The target is the RNA-binding S4 domain-containing protein from Sphingomonadaceae.

Target sequence: MMGAADNGLRIDKFLWFARLARTRTLARKIAEKGHVRCDGRRIDRAHAMVRIGDVLSVPLPGGVRVLRIESLPERRIAAAGVAQVYSTLEIASDGKR

Starting minibinder sequence: SRELRENIRFIERTLRDLRRKYRRLRRMVEAGGASRRIRASYEMYRDFLRADTNLWRELRRELAAMQ

Here is the predicted structure of the unmutated complex.
């Protein structure tokens, strides 16, 4: 039974709203084609749901970004507000002992 | 088609960076003694490289079909 506590958002909308994709079309293709992992699982459907606290891995210029969802926006967020939508997890360096 | 070309360029930039990091991780794994975390990163980059290469091919096919 689902109630108002459905704190999920479609992953393609999240990618677009959080500015992790430059276009809506690219956000959908990223979500559909297994280009995002959620908590280590491959996402292969654009309508897959993500929730606050989920950890996403997203390939971007600069490499794979690992981030934790901090809020679920209802619209595409201005660049200044993105820091409140997700936090970037510190990725261990390639040379860590 | 402008948007499509911009998306292709974005994917190409992403692939360039993924390849660079993948090669570094591969060297660490092949040298032996790589931690579990480093091996997991290597596998993740390999998988994402494959996925983004396939997306790049799809976008290129779409661009060609507009001719």
């Amino acid at each position: 039974m689902m109630g108002a506590a459905d704190n999920g958002l479609r992953i393609d909308k999240f990618l677009w709203f959080a500015r992790l994709a430059r276009t809506r079309t690219l956000a959908r293709k990223i979500a559909e084609k297994g280009h995002v992992r959620c908590d280590g699982r491959r996402i292969d459907r654009a309508h897959a749901m993500v929730r606050i606290g989920d950890v996403l891995s997203v390939p971007l210029p600069g490499g794979v970004r690992v981030l934790r969802i901090e809020s679920l926006p209802e619209r595409r967020i201005a660049a200044a507000g993105v820091a409140q939508v997700y936090s970037t997890l510190e990725i261990a360096s390639d040379g860590k002992r | 088609s402008r948007e499509l070309r911009e998306n292709i360029r974005f994917i190409e930039r992403t692939l360039r960076d993924l390849r660079r990091k993948y090669r570094r991780l591969r060297r660490m794994v092949e040298a032996g003694g790589a931690s579990r975390r480093i091996r997991a990163s290597y596998e993740m980059y390999r998988d994402f490289l494959r996925a983004d290469t396939n997306l790049w091919r799809e976008l290129r096919r779409e661009l060609a079909a507009m001719q």

All structures and outcomes here were predicted computationally and assessed at the interface, not measured.

## Round 1: A51Q and L59Q

Together, A51Q and L59Q were predicted to be severely damaging. In the starting design, the first parent, these helix 2 residues rested against target His35 and Lys29, respectively. The variant could not be placed reliably, so its contacts offered no explanation.

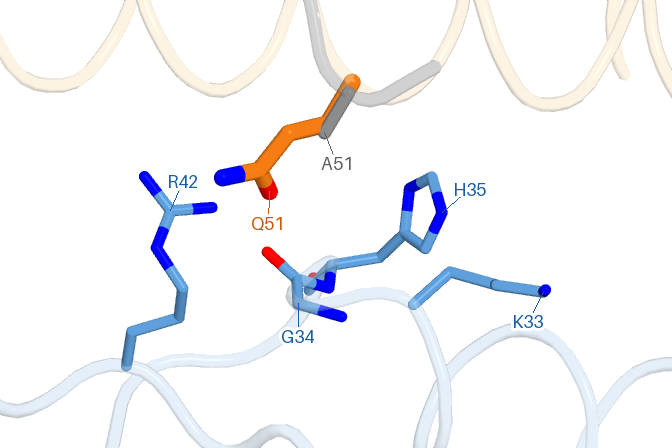
A51Q laid onto the parent's pose, with the old side chain gray, the new one orange, and target Lys33, Gly34, His35 and Arg42 blue. Throughout, dashed lines are the polar contacts of just the one model drawn; a bond that most other predictions lack is treated as absent in the text.

## Round 2: N7Y and D52L

Heavy damage was predicted for N7Y with D52L. Binder Asn7 and Asp52 had hydrogen-bonded to target Thr23 and His35. The variant docked differently, with Tyr7 at target Ser57 and Val64, and Leu52 at Val66. Tyrosine may have been too bulky for the original site, though neither substitution was tested alone.

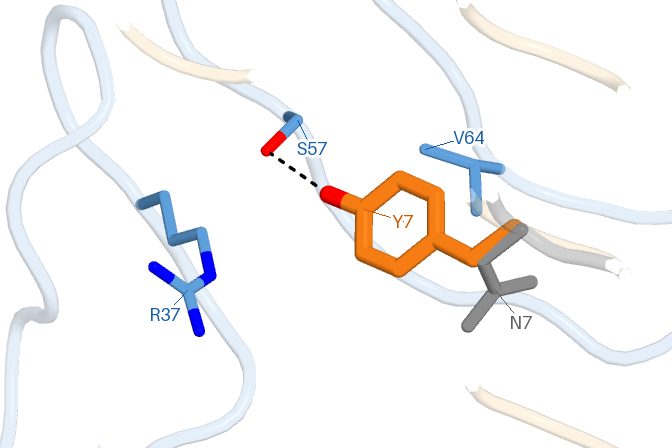
N7Y near target Arg37, Ser57 and Val64, with the parent laid onto the new pose.

## Round 3: L55P and E58W

L55P plus E58W was predicted to be very damaging, leaving no dependable pose. Binder Leu55 had touched target Lys29 and His35, while Glu58 formed salt bridges with Lys29 and Lys33. Proline tends to break helices and tryptophan carries no charge, so either could have been responsible.

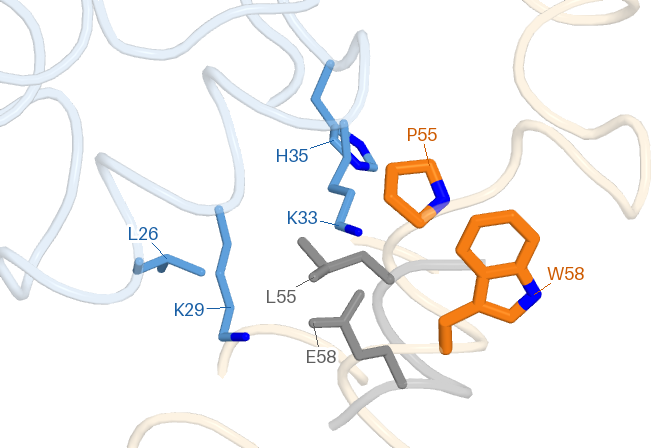
L55P and E58W laid onto the parent's pose, beside target Leu26, Lys29, Lys33 and His35.

## Round 4: F10E and M44L

The prediction for F10E with M44L was strongly damaging. Binder Phe10 had spanned target Arg22, Leu26, Leu60 and Pro61, but Glu10 kept only Arg22, suggesting that a carboxylate suited this mostly nonpolar patch poorly. Binder position 44 also traded target Val64 for Arg37.

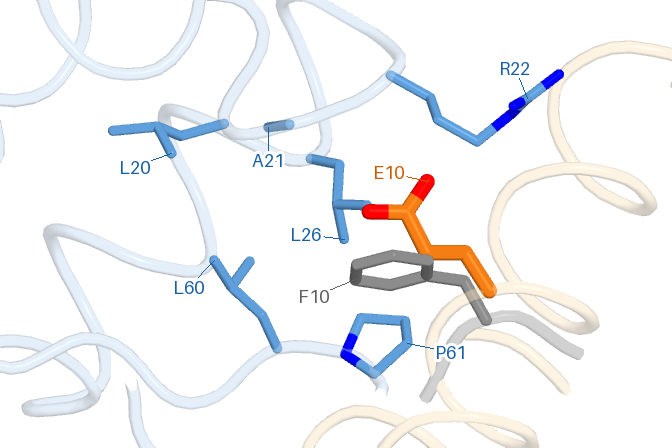
F10E among target Arg22, Leu26, Leu60 and Pro61.

## Round 5: F10M and D52E

Combining F10M and D52E was predicted to be damaging. Binder Glu52 preserved the hydrogen bond to target His35, whereas Met10 held target Arg22 and Pro61 but lost both leucines. A flexible chain probably covered this patch less well than an aromatic ring.

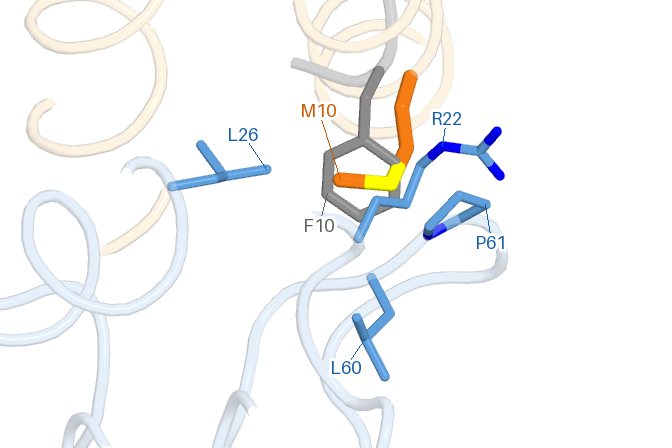
F10M with target Arg22, Leu26, Leu60 and Pro61.

## Round 6: R13K and S41I

R13K with S41I was predicted to be advantageous, and the variant became the parent. Binder Lys13 touched target Pro61 just as arginine had. Binder Ser41 had lacked a steady partner, but Ile41 reached target Ile91. That added nonpolar contact seemed the likelier contributor, although the pair was never separated.

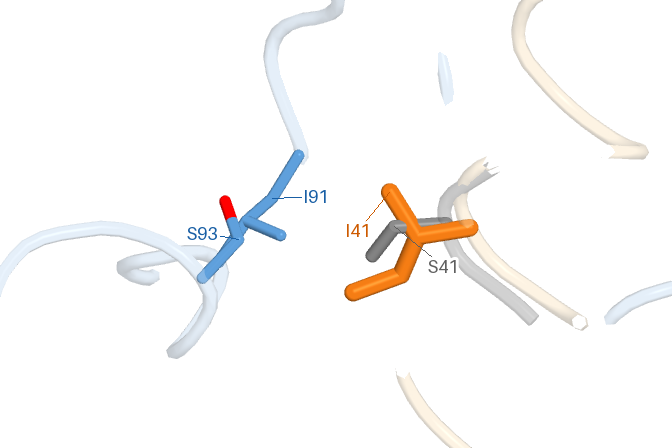
S41I beside target Ile91 and Ser93.

## Round 7: D47Y and A51M

D47Y and A51M were jointly predicted to be highly damaging. Binder Tyr47 hydrogen-bonded to the backbone of target Gly34 but gave up aspartate's salt bridge to target Arg37. Binder Met51 kept alanine's contacts with target His35. Elsewhere, binder Leu18, Lys21 and Phe48 lost contacts, hinting that the added bulk had shifted both helices.

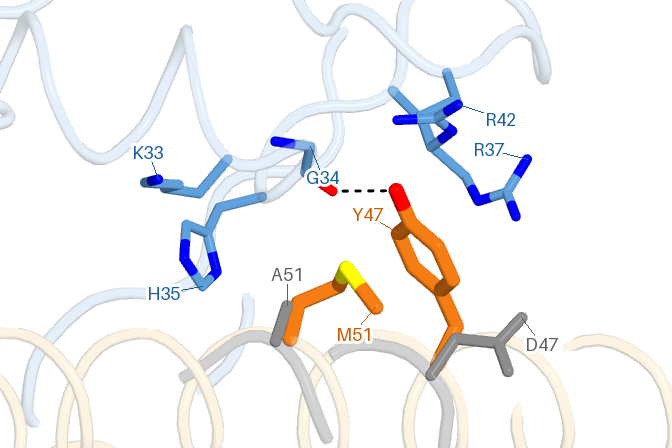
D47Y and A51M near target Gly34, His35 and Arg37.

## Round 8: N7D and D52F

An advantage was predicted for N7D with D52F, and both were carried forward. Binder Asp7, similar in size to asparagine, retained the hydrogen bond to target Thr23 and the contact with Leu26. Binder Phe52 lost a hydrogen bond to target His35 but lay against both His35 and Pro59. Burying nonpolar surface may have outweighed that loss.

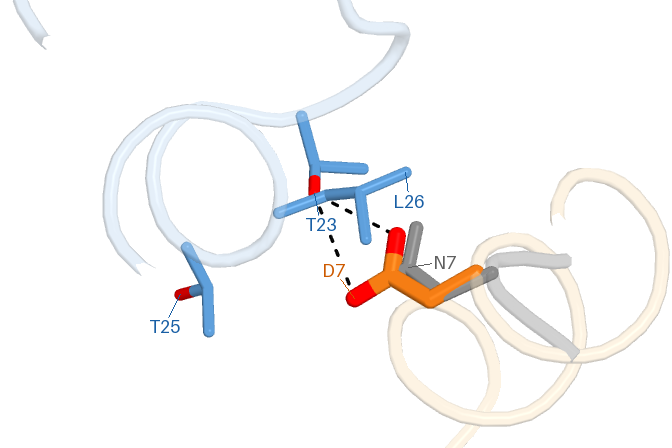
N7D beside target Thr23, Thr25 and Leu26.

## Round 9: D7H and M44K

D7H plus M44K was predicted to be severely damaging, and no trustworthy pose emerged. Binder Asp7 had bonded to target Thr23, and Met44 had lain against target Arg37 and Val64. Histidine might have disrupted the bond, while lysine would have brought positive charge near an arginine.

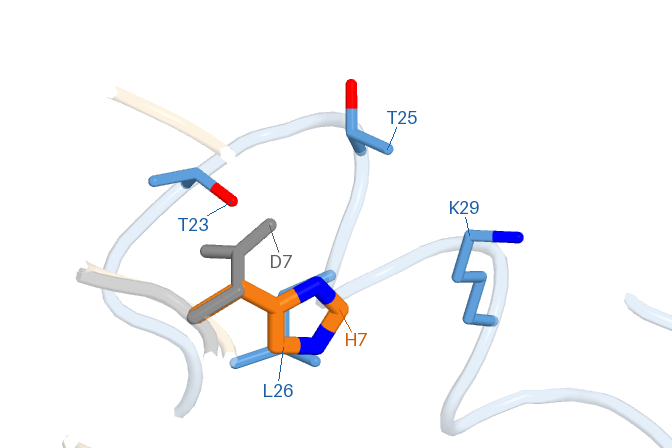
D7H laid onto the parent's pose, near target Thr23, Thr25, Leu26 and Lys29.

## Round 10: T14L

On its own, T14L was predicted to be advantageous, and it joined the parent. In helix 1, Leu14 kept threonine's contacts with target Pro59 and Leu60 and added Pro61. A larger, wholly nonpolar side chain probably fitted this hydrophobic loop better. Farther away, binder Leu25 and Met28 reached target Asp94, and binder Arg37 paired with target Glu90.

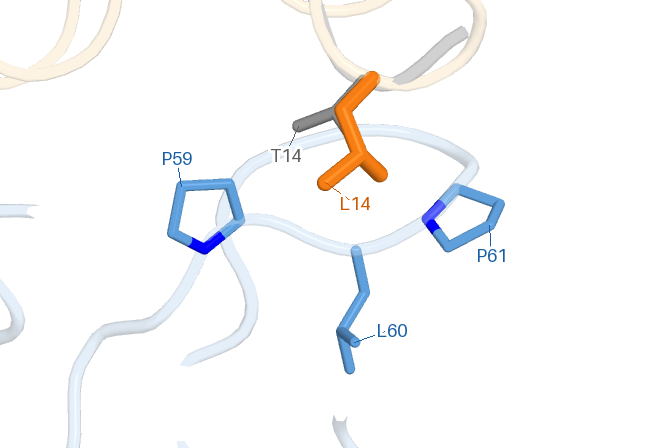
T14L against target Pro59, Leu60 and Pro61.

## Round 11: I11L and A51E

I11L with A51E came out as damaging in the prediction. Binder Leu11 lost isoleucine's contact with target Leu26. Binder Glu51 gained a hydrogen bond to target His35 and a salt bridge to target Arg37, but binder Asp47 let go of His35. The new polar contacts may therefore have displaced existing ones.

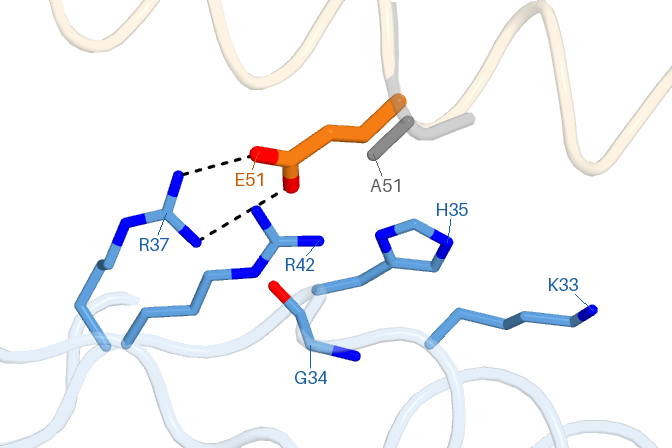
A51E near target Gly34, His35 and Arg37.

## Round 12: R37D and L55Y

Substantial damage was predicted when R37D accompanied L55Y. Binder Arg37 had paired with target Glu90, and binder Leu55 had nestled against target Lys29, Ile30 and Lys33. Charge repulsion and crowding were plausible causes, but without a reliable pose neither could be checked.

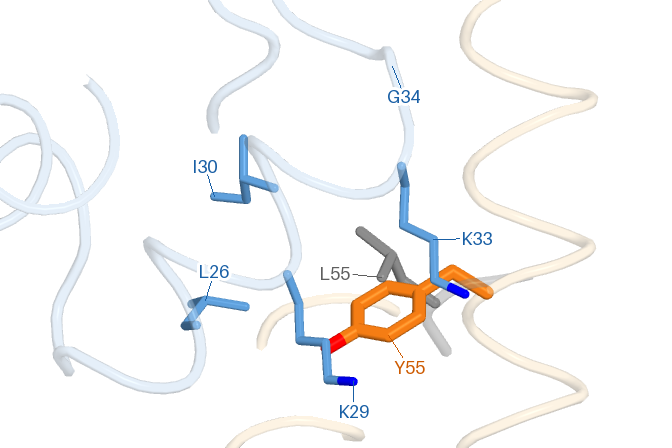
L55Y with target Lys29, Ile30 and Lys33.

## Round 13: F48H

The single substitution F48H was predicted to be strongly damaging. From helix 2, Phe48 had bridged target Gly34, His35 and Val36 on one side and Pro59 and Val64 on the other. His48 kept only the latter side, and helix 1 lost contacts with target Asp94. The smaller, more polar ring apparently could not anchor this central site.

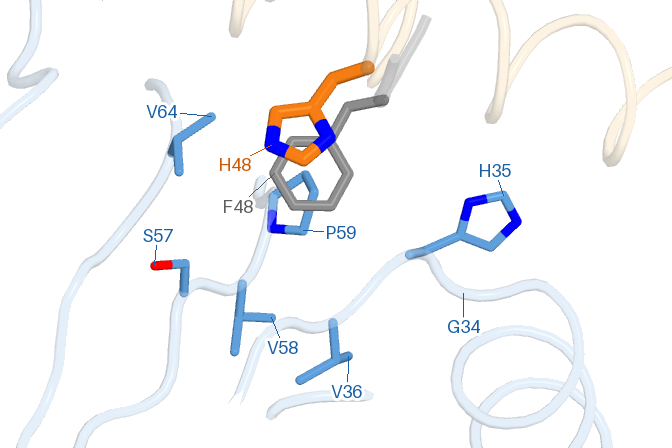
F48H among target Gly34, His35, Val36, Pro59 and Val64.

## Round 14: K13I and A51Y

Pairing K13I with A51Y was predicted to be very damaging. Binder Ile13 still touched target Pro61. Binder Tyr51, however, left alanine's site at target Gly34 and His35 for Lys29 and Lys33, hydrogen-bonding to the Lys29 backbone. The ring probably did not fit where a methyl group had.

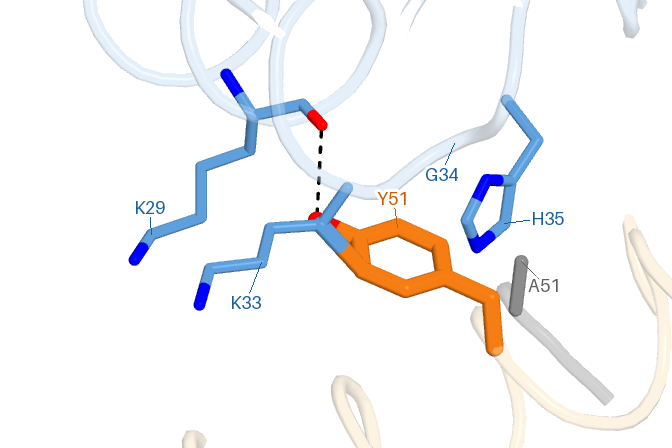
A51Y near target Lys29, Lys33, Gly34 and His35.

## Round 15: M44E and E62D

For M44E with E62D, the predicted effect was highly damaging. Binder Asp62 maintained the salt bridge to target Lys29. Binder Glu44 formed one with target Arg37 but lost Val64, and helix 1 contacts with target Asp94 disappeared. The new charge pair seemingly could not replace methionine's nonpolar packing.

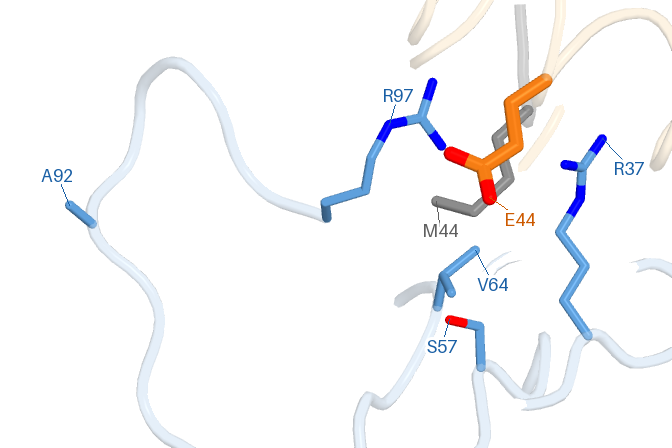
M44E with target Arg37, Ser57 and Val64.

## Round 16: E3D and A51S

E3D and A51S together were predicted to be damaging. Binder Asp3 stayed against target Thr23. Binder Ser51 replaced alanine's packing on target Gly34 and His35 with a hydrogen bond to His35, while binder Asp47 lost its own bond there. Binder Leu14 also slipped from target Pro61, so the cost may have been spread across the interface.

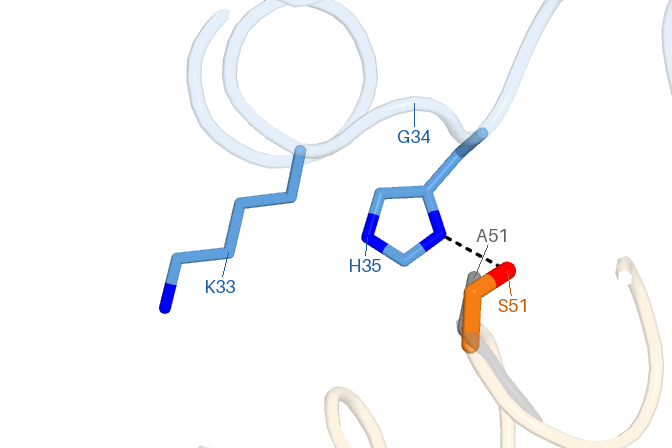
A51S beside target Lys33, Gly34 and His35.

## The resulting design

The best design was the round 10 variant, carrying N7D, R13K, T14L, S41I and D52F. It was predicted to be far better than the start, with a confidently modelled interface.

Final sequence: SRELREDIRFIEKLLRDLRRKYRRLRRMVEAGGASRRIRAIYEMYRDFLRAFTNLWRELRRELAAMQ

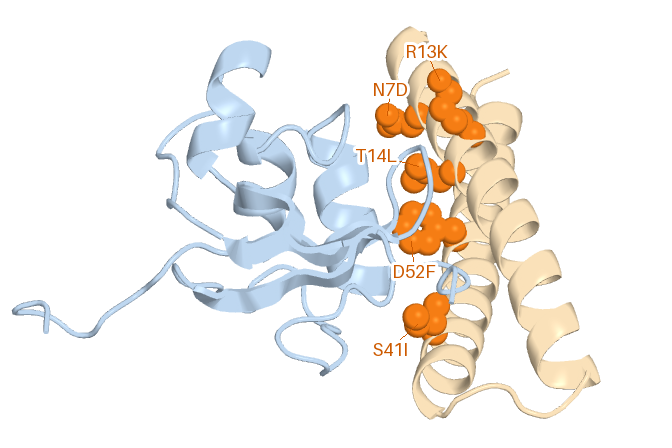
The final complex, with the target pale blue, the binder pale orange and side chains that differ from the start as orange spheres.

## What the predictions favored

The predictions favored a nonpolar core around target Pro59 to Val64 and Gly34 to Val36. On the binder, single substitutions gave the clearest evidence: leucine over threonine at position 14, and phenylalanine over histidine at 48. Paired substitutions suggested phenylalanine at 10 and 52, isoleucine at 11 and 41, methionine at 44, leucine at 55 and a small alanine at 51.

Around that core, the favored binder kept a short hydrogen-bonding side chain at 7 for target Thr23, acids at 47, 58 and 62 facing basic target residues, and arginine at 37 for target Glu90.

The predictions argued against polar or charged replacements in the core, bulky rings at binder position 7, anything larger than alanine at 51, and proline within helix 2. New hydrogen bonds or salt bridges did not rescue variants that also gave up core packing.